The starting design was a 123-residue nanobody that had no reliably predicted way of sitting on its target, a putative zinc ribbon domain-containing protein from Bacteroidota. All structures and outcomes here were computed, and none was confirmed by experiment.

Target: MENKIICQSCGMPLDTEAVKGTEKNGLKSNEYCKYCYEDGTFKNPKMNLEDMENNVKNQMKKLELHEYAIQKAVNILPALKRWKSN

Starting design: QVQLQESGGGLVQAGGSLRLSCTASGRDSNIRYEGWFRQAPGKDREFVAAIDLSDGSTDNAGSVKGRFTISRDNAKNTVYLQMNSLKPEDTAVYYCAALSLGDGWYFGGKYYWGQGTQVTVSS

Structure prediction before any mutation:
């Protein structure tokens, strides 16, 4: 479980090739998902950490996920590669 | 593509215990959460408990915290809800649910639902 590859921008699991983003050369990314990253660049390059936290929170609420699950997902974001260098 | 089948409901006296089971058949490799909701007559469906399949962590609604325990047997592909110290207000139809995140992650999640099992707690 702890060794699972997750998107270093939004925390999404990268379980299958279909959810992975792409590098500029077309290869699948092992670091970022397709919703965050394509063709070697972030799709939302001006988003800050707080914006991503709110986005994750709002989407999980739409799925009726309970507050503990939402808090857990939001809490990992600051440690992800994209955000800890900002 | 996934079918959920509940069992274990019934009539029980207040203070008693029941164990609900939910067995999944079929495959969806993108299921992230499994859990239980309940609906009492005339009320909205409410969250009861869930398990996050990625790390095994669990969560319970405040109204059942300390009394209900969710667990999973991966070999049997079965989720359990152990209900202790039952109260008349726990009377409801209990639905097993699984949330698939698919390619959509938070944007395209889909619930699978069981048919429900009646739990009736008499005073």
């Amino acid at each position: 479980m702890e060794n699972k590859i997750i998107c270093q921008s939004c925390g999404m699991p990268l379980d299958t090739e279909a959810v992975k983003g792409t590098e500029k050369n077309g290869l699948k990314s092992n670091e970022y998902c397709k919703y965050c990253y394509e063709d070697g660049t972030f799709k939302n390059p001006k988003m800050n950490l707080e914006d991503m936290e709110n986005n994750v929170k709002n989407q999980m609420k739409k799925l009726e996920l309970h507050e503990y699950a939402i808090q857990k997902a939001v809490n990992i974001l600051p440690a992800l590669k994209r955000w800890k260098s900002n | 593509q996934v079918q959920l089948q509940e069992s274990g409901g019934g009539l029980v006296q207040a203070g008693g215990s029941l164990r609900l089971s939910c067995t999944a058949s079929g495959r969806d490799s993108n299921i992230r959460y499994e859990g239980w909701f309940r609906q009492a007559p005339g009320k909205d469906r409410e969250f009861v408990a869930a398990i996050d399949l990625s790390d095994g962590s669990t969560d319970n609604a405040g109204s059942v915290k300390g009394r209900f325990t969710i667990s999973r047997d991966n070999a049997k592909n079965t989720v359990y809800l152990q209900m202790n110290s039952l109260k008349p207000e726990d009377t409801a139809v209990y639905y097993c649910a699984a949330l698939s995140l698919g390619d959509g992650w938070y944007f395209g999640g889909k619930y699978y639902w069981g048919q429900g099992t009646q739990v009736t707690v008499s005073s």

Numbering is sequential along each chain rather than by an antibody scheme. All mutations were in the binder.

## Mutant 1: D52->S, Y106->F

D52->S removed a charge from CDR2 and Y106->F a hydroxyl from CDR3, with no dependable starting contacts for either. There was reason to expect weaker binding, so both were dropped. The pose stayed uncertain, leaving no structural explanation.

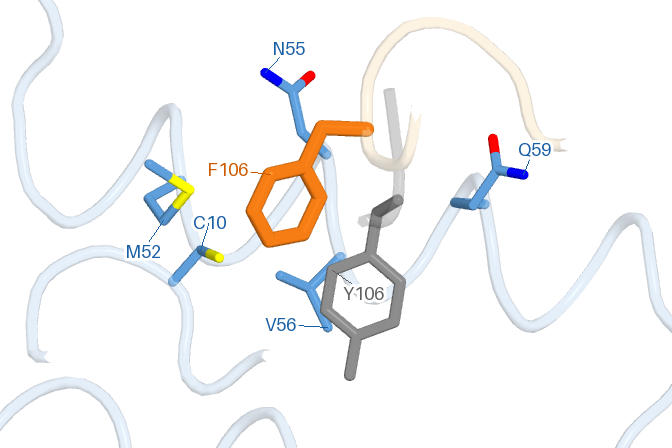
Y106->F near target C10, M52, N55, V56 and Q59, with the parent overlaid on the mutant's pose (old side chain gray, new orange, target blue). Throughout, dashed lines are the polar contacts of just the one model drawn; only those that persist from model to model count as bonds in the text.

## Mutant 2: A50->N

A50->N put an amide at a CDR2 position whose contacts were unknown. This binder was predicted to outbind the parent sequence and replaced it. A credible pose emerged, although N50 only grazed target L65, too little contact to explain the gain.

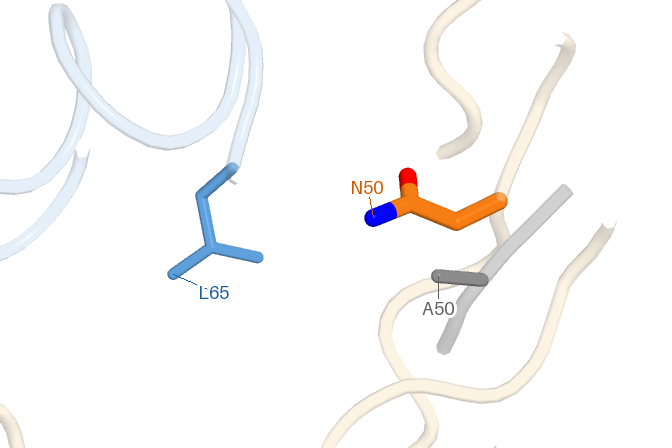
A50->N beside target L65.

## Mutant 3: D52->T, D103->P

D52->T replaced an aspartate salt-bridged to target K72, while D103->P changed a CDR3 residue that brushed target M12, T16, A18 and V19. The computed binding outlook was negative, and neither was kept. T52 had no stable partner, P103 skimmed target Y35, and binder F107 lost its packing on that tyrosine. The missing charge or proline's backbone restriction could have been responsible.

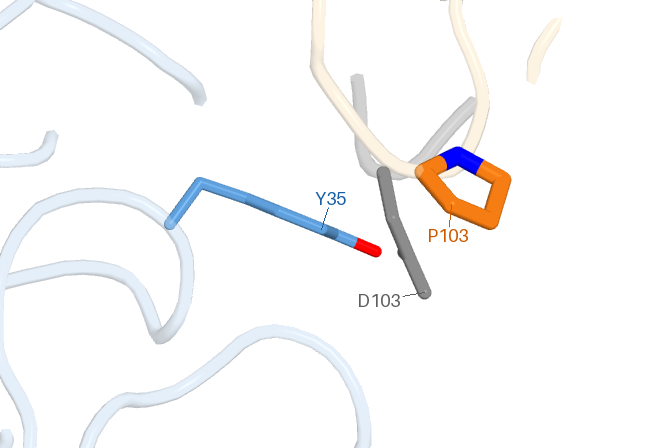
D103->P near target Y35, with the parent overlaid on the mutant's pose.

## Mutant 4: D55->E, D103->E

D55->E and D103->E each lengthened an acid by one carbon. D55 in CDR2 had also paired with target K72, and D103 had lain lightly against target M12, T16, A18 and V19. The predicted verdict was a loss, so the parent stayed. The pose became unreliable despite the unchanged charge, suggesting that length mattered at one or both sites.

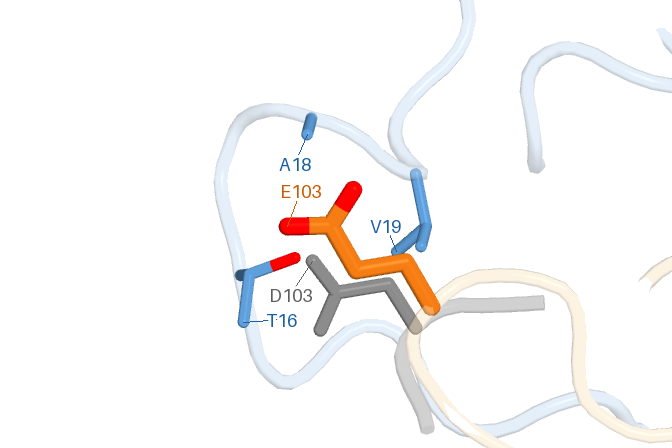
D103->E near target T16, A18 and V19.

## Mutant 5: N30->S, F107->Y

N30->S changed a CDR1 residue with no lasting contact, and F107->Y added a hydroxyl to a CDR3 ring resting on target Y35 and Q59. The pair was a predicted improvement and was carried forward. S30 remained free, while Y107 kept the packing and hydrogen-bonded to target N55. That bond was a plausible cause, though the mutations were not tested separately.

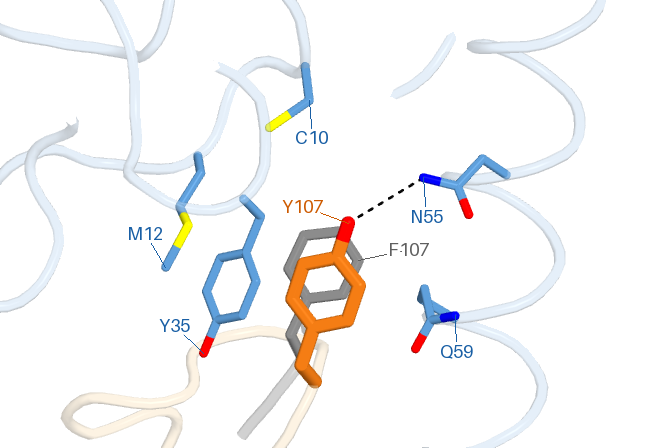
F107->Y among target C10, M12, Y35, N55 and Q59.

## Mutant 6: Y33->F, D59->S, G104->Y

Y33->F altered a CDR1 ring lying against target L65 and A69, and G104->Y enlarged a CDR3 glycine just touching target M12 and Y35. D59->S shortened a CDR2 residue that contacted target H66 and Y68 and hydrogen-bonded to the target backbone at E67, Y68 and A69.

Against the parent sequence, this mutant ranked far lower for predicted binding and was discarded. It had no trustworthy pose. Aspartate suits the exposed backbone NH groups at the start of a helix, making D59->S a reasonable suspect, but the other two may have contributed.

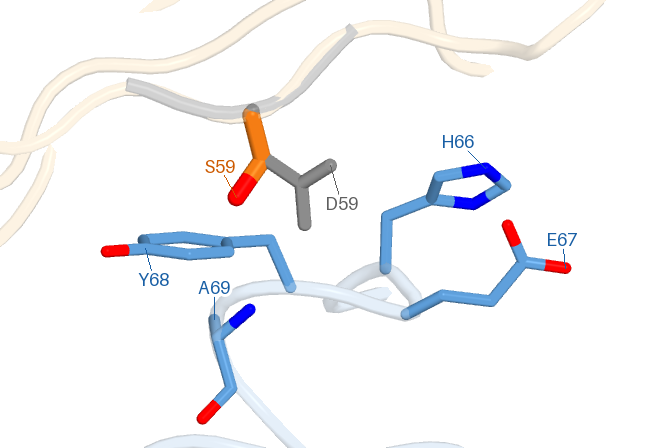
D59->S beside target H66 through A69, with the mutant overlaid on the parent's pose.

## Mutant 7: W105->N

W105->N removed a CDR3 indole that lay on target M12 and P13. There was reason to expect weaker binding, and tryptophan stayed. N105 reached the same two residues, but its polar amide may have been a poor match for their nonpolar surface.

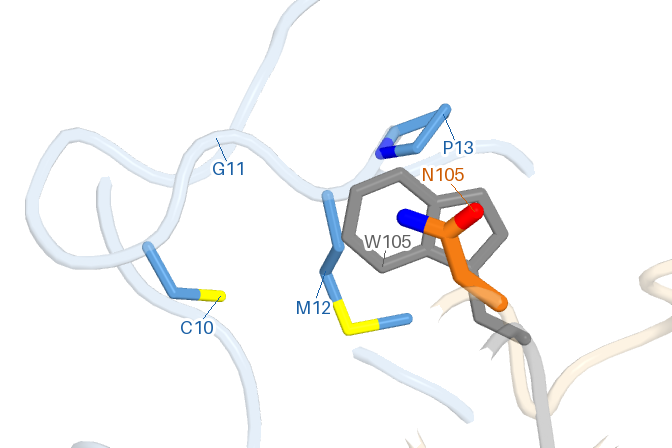
W105->N against target C10 through P13.

## Mutant 8: S54->L

S54->L added a hydrophobic side chain at a CDR2 position with no consistent target contact. The mutant roughly matched the parent sequence in predicted binding and was not adopted. L54 found no partner either, probably explaining the indifference, and binder D59 lost its bond to the target E67 backbone at no evident cost.

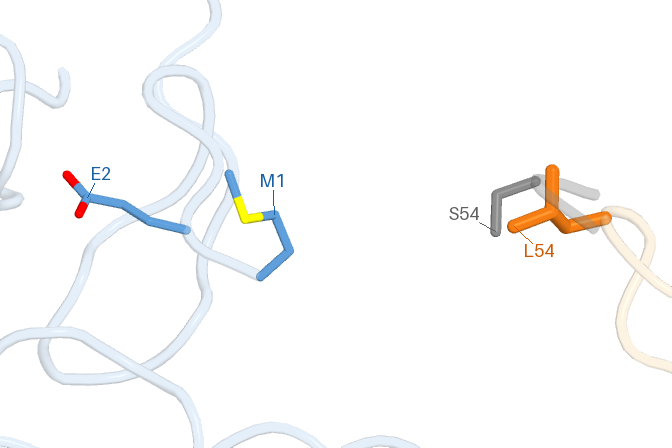
S54->L with target M1 and E2.

## Mutant 9: G109->L

G109->L enlarged a CDR3 glycine that grazed target L63. The computed binding outlook was strongly negative, so glycine was retained. No dependable pose remained. Leucine may have lacked room, or the loop may have needed backbone angles that favor glycine.

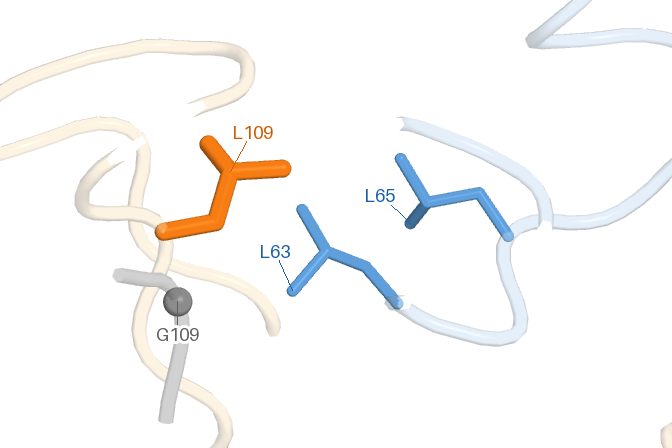
G109->L near target L63 and L65.

## Mutant 10: D52->E, Y107->W

D52->E extended an acid paired with target K72. Y107->W enlarged the ring that contacted target Y35 and Q59 and hydrogen-bonded to target N55. The predicted verdict was a gain, and both entered the parent sequence.

E52 held the salt bridge, and W107 kept the hydrogen bond while spreading over target C10, M52, N55, V56 and Q59. Binder D103 gained a salt bridge to target K34, and binder R32 gained one to target D15, although it also approached the like-charged target K4. Broader packing or these new charge pairs could have helped, and neither mutation could be credited alone.

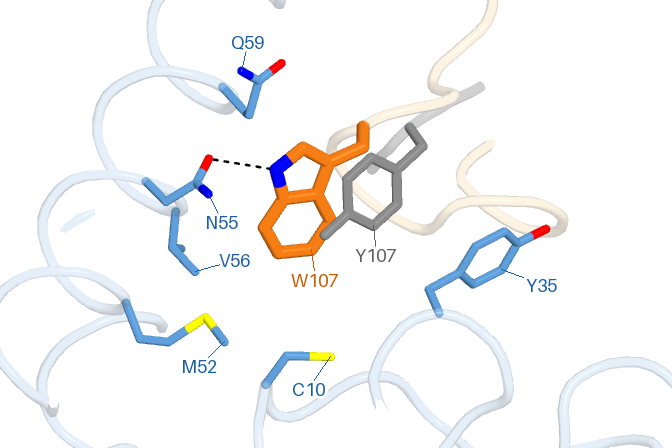
Y107->W among target C10, Y35, M52, N55, V56 and Q59.

## Mutant 11: R32->Y

R32->Y replaced the CDR1 arginine that paired with target D15 and sat near target K4. It was a predicted impairment and was rejected. Y32 only brushed target P13. Binder D103 lost its bonds to target K34 and Y35, and binder Y106 left target V56, though framework R45 gained a salt bridge to target E64. Arginine's attraction to target D15 apparently outweighed the nearby repulsion.

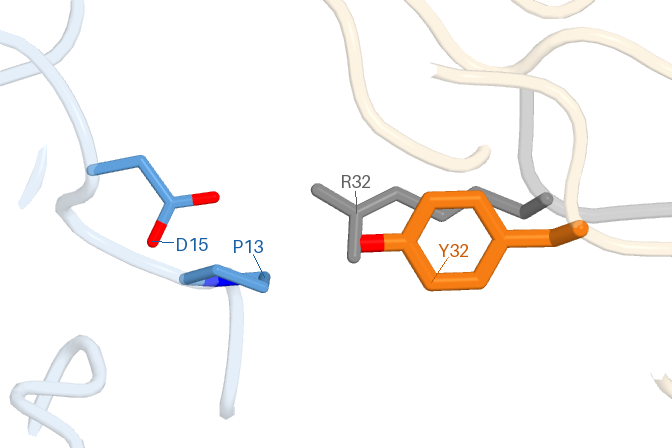
R32->Y beside target P13 and D15.

## Mutant 12: L99->Y, W105->V

L99->Y enlarged a CDR3 leucine nestled against target L63 and L65, while W105->V shrank the residue covering target M12 and P13. Compared with the parent sequence, the mutant ranked far lower for modelled binding and was set aside. Its pose was uncertain. Tyrosine may have crowded a snug leucine cluster, but valine's share could not be separated.

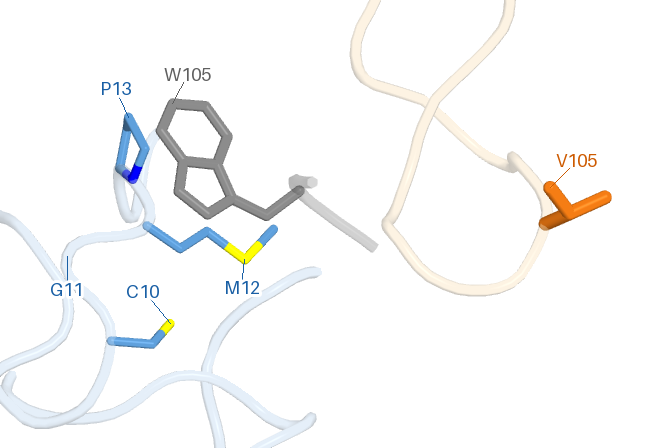
W105->V near target C10 through P13, with the mutant overlaid on the parent's pose.

## Mutant 13: E52->Q, W105->Y

E52->Q neutralized a partner of target K72, and W105->Y reduced the ring on target M12 and P13. There was reason to expect weaker binding, so the parent was unchanged. The pose shifted, leaving Q52 faintly touching target P13 and Y105 against target Q59, while binder D103 lost its salt bridge to target K34. Every mutant lacking an acid at position 52 had fared worse, suggesting that the charge mattered, although each carried a second mutation.

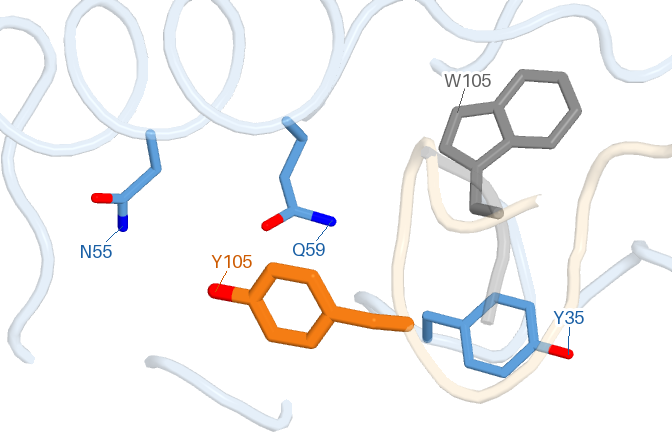
W105->Y near target Y35, N55 and Q59, with the parent overlaid on the mutant's pose.

## Mutant 14: W105->G, W107->Y, G108->E

W105->G removed the side chain on target M12 and P13. W107->Y restored tyrosine where the indole had spanned target C10, M52, N55, V56 and Q59, and G108->E put an acid at a CDR3 position with no regular partner. This binder was predicted to outbind the parent sequence, and all three were kept.

G105 lightly touched target M12, V19 and L63, and E108 grazed target Y35. Y107 lay against target M12, Y35 and Q59, still hydrogen-bonded to target N55. Binder S30 and R32 settled onto target D15 and P13 respectively, while binder D103 lost its salt bridge to target K34 and its bond to target Y35. Glycine may have let the loop rearrange in a way asparagine had not, or the other mutations may have offset the missing indole.

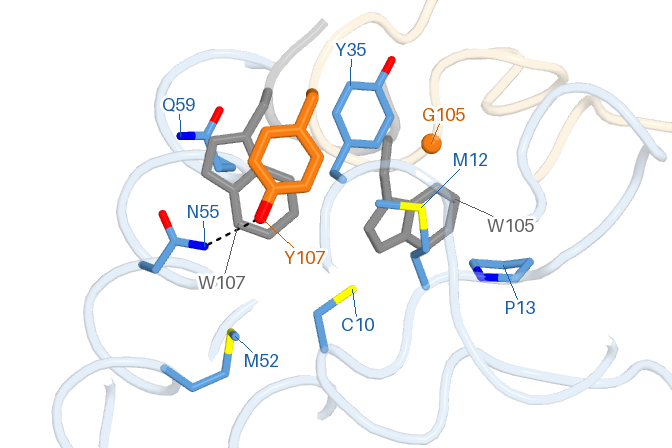
W107->Y and W105->G among target C10, M12, P13, Y35, M52, N55 and Q59.

## Mutant 15: R32->Y

R32->Y came up again, with the arginine now resting on target P13 as well as pairing with target D15 near target K4. The computed binding outlook was negative, so arginine stayed. Y32 contacted target P13 and D15 and hydrogen-bonded to the latter, but binder S30 left target D15, and binder Y106 traded target G11 and V56 for L63. A neutral hydrogen bond seemed an inadequate substitute for the salt bridge.

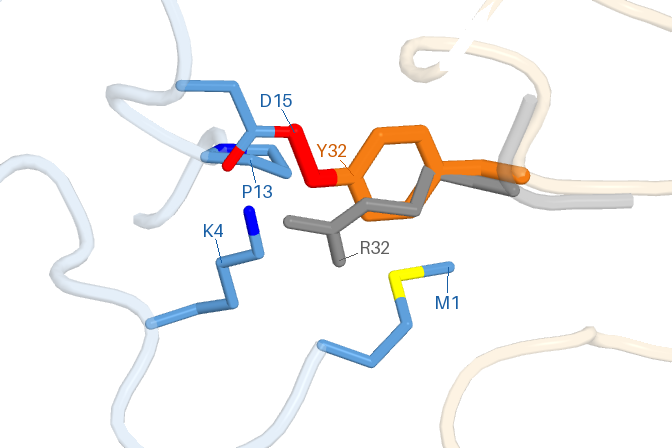
R32->Y with target M1, K4, P13 and D15.

## Mutant 16: R32->Q, D59->I, Y107->N

R32->Q removed the charge facing target D15, D59->I replaced the acid bonded to the backbone of target E67 through A69, and Y107->N removed the ring on target M12, Y35 and Q59. The predicted verdict was a heavy loss, and none was retained. No reliable pose was found, plausibly because separate anchors disappeared together.

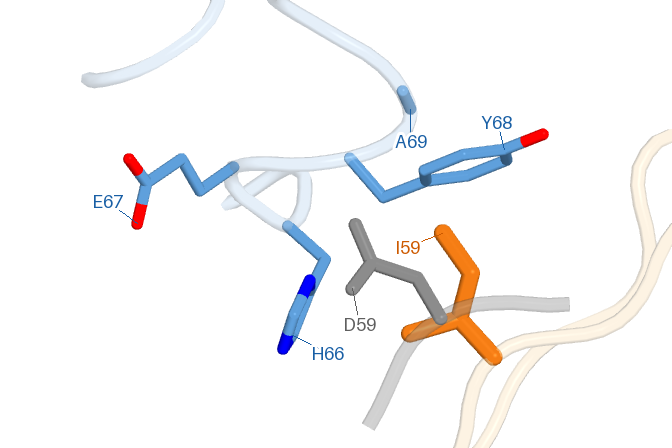
D59->I beside target H66 through A69.

## Mutant 17: G104->D, Y111->D

G104->D changed a glycine skimming target V19 and Y35. Y111->D replaced a CDR3 tyrosine that leaned on target L63 and hydrogen-bonded to its backbone. The pair was a large predicted impairment and was dropped. The pose again became uncertain. A charge against leucine, or a side chain where glycine had fitted, could have caused this.

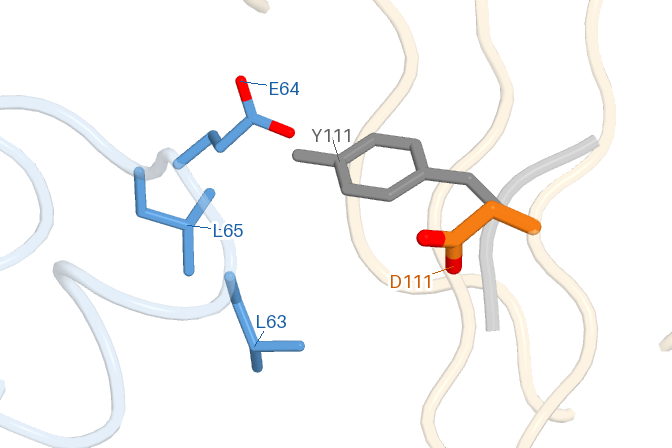
Y111->D near target L63, E64 and L65, with the mutant overlaid on the parent's pose.

## The final design

Mutant 14 was the best overall, with a confidently modelled interface and predicted binding far better than the start. It carried N30->S, A50->N, D52->E, W105->G, F107->Y and G108->E.

Final sequence: QVQLQESGGGLVQAGGSLRLSCTASGRDSSIRYEGWFRQAPGKDREFVANIELSDGSTDNAGSVKGRFTISRDNAKNTVYLQMNSLKPEDTAVYYCAALSLGDGGYYEGKYYWGQGTQVTVSS

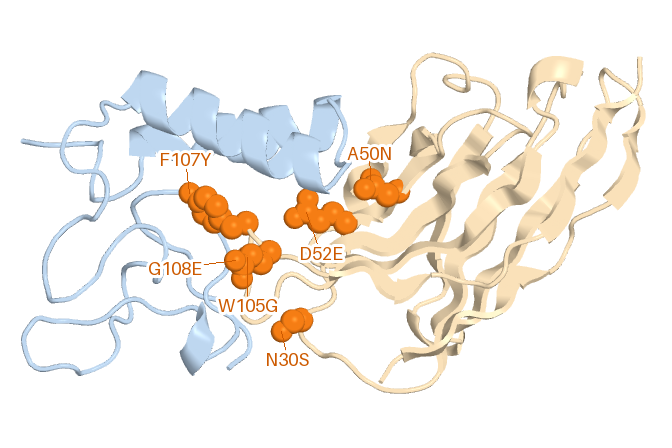
The final complex, with the target pale blue, the binder pale orange and side chains that differ from the start as orange spheres.

The predictions favored an acidic CDR2, with E52 and D55 flanking target K72 and D59 meeting the backbone of target E67 through A69. They also preferred asparagine to alanine at binder position 50, and arginine to tyrosine at position 32, opposite target D15.

In CDR3 they favored an aromatic hydrogen-bond donor at position 107, reaching target N55 and Q59, alongside Y106 on target G11, M12, V56 and M60. Binder Y33, L99 and Y111 covered the patch formed by target L63 and L65. Framework F37, R45 and F47 contacted target E64 and H66 but were never varied.

The predictions argued against leucine at binder position 109 and asparagine at 105, although the best design managed with glycine at 105. Less directly, since the evidence came from combined mutations, they discouraged neutralizing positions 52 or 59, lengthening D55 and D103 together, enlarging L99 or G104, and replacing the rings at 107 or 111 with small polar side chains.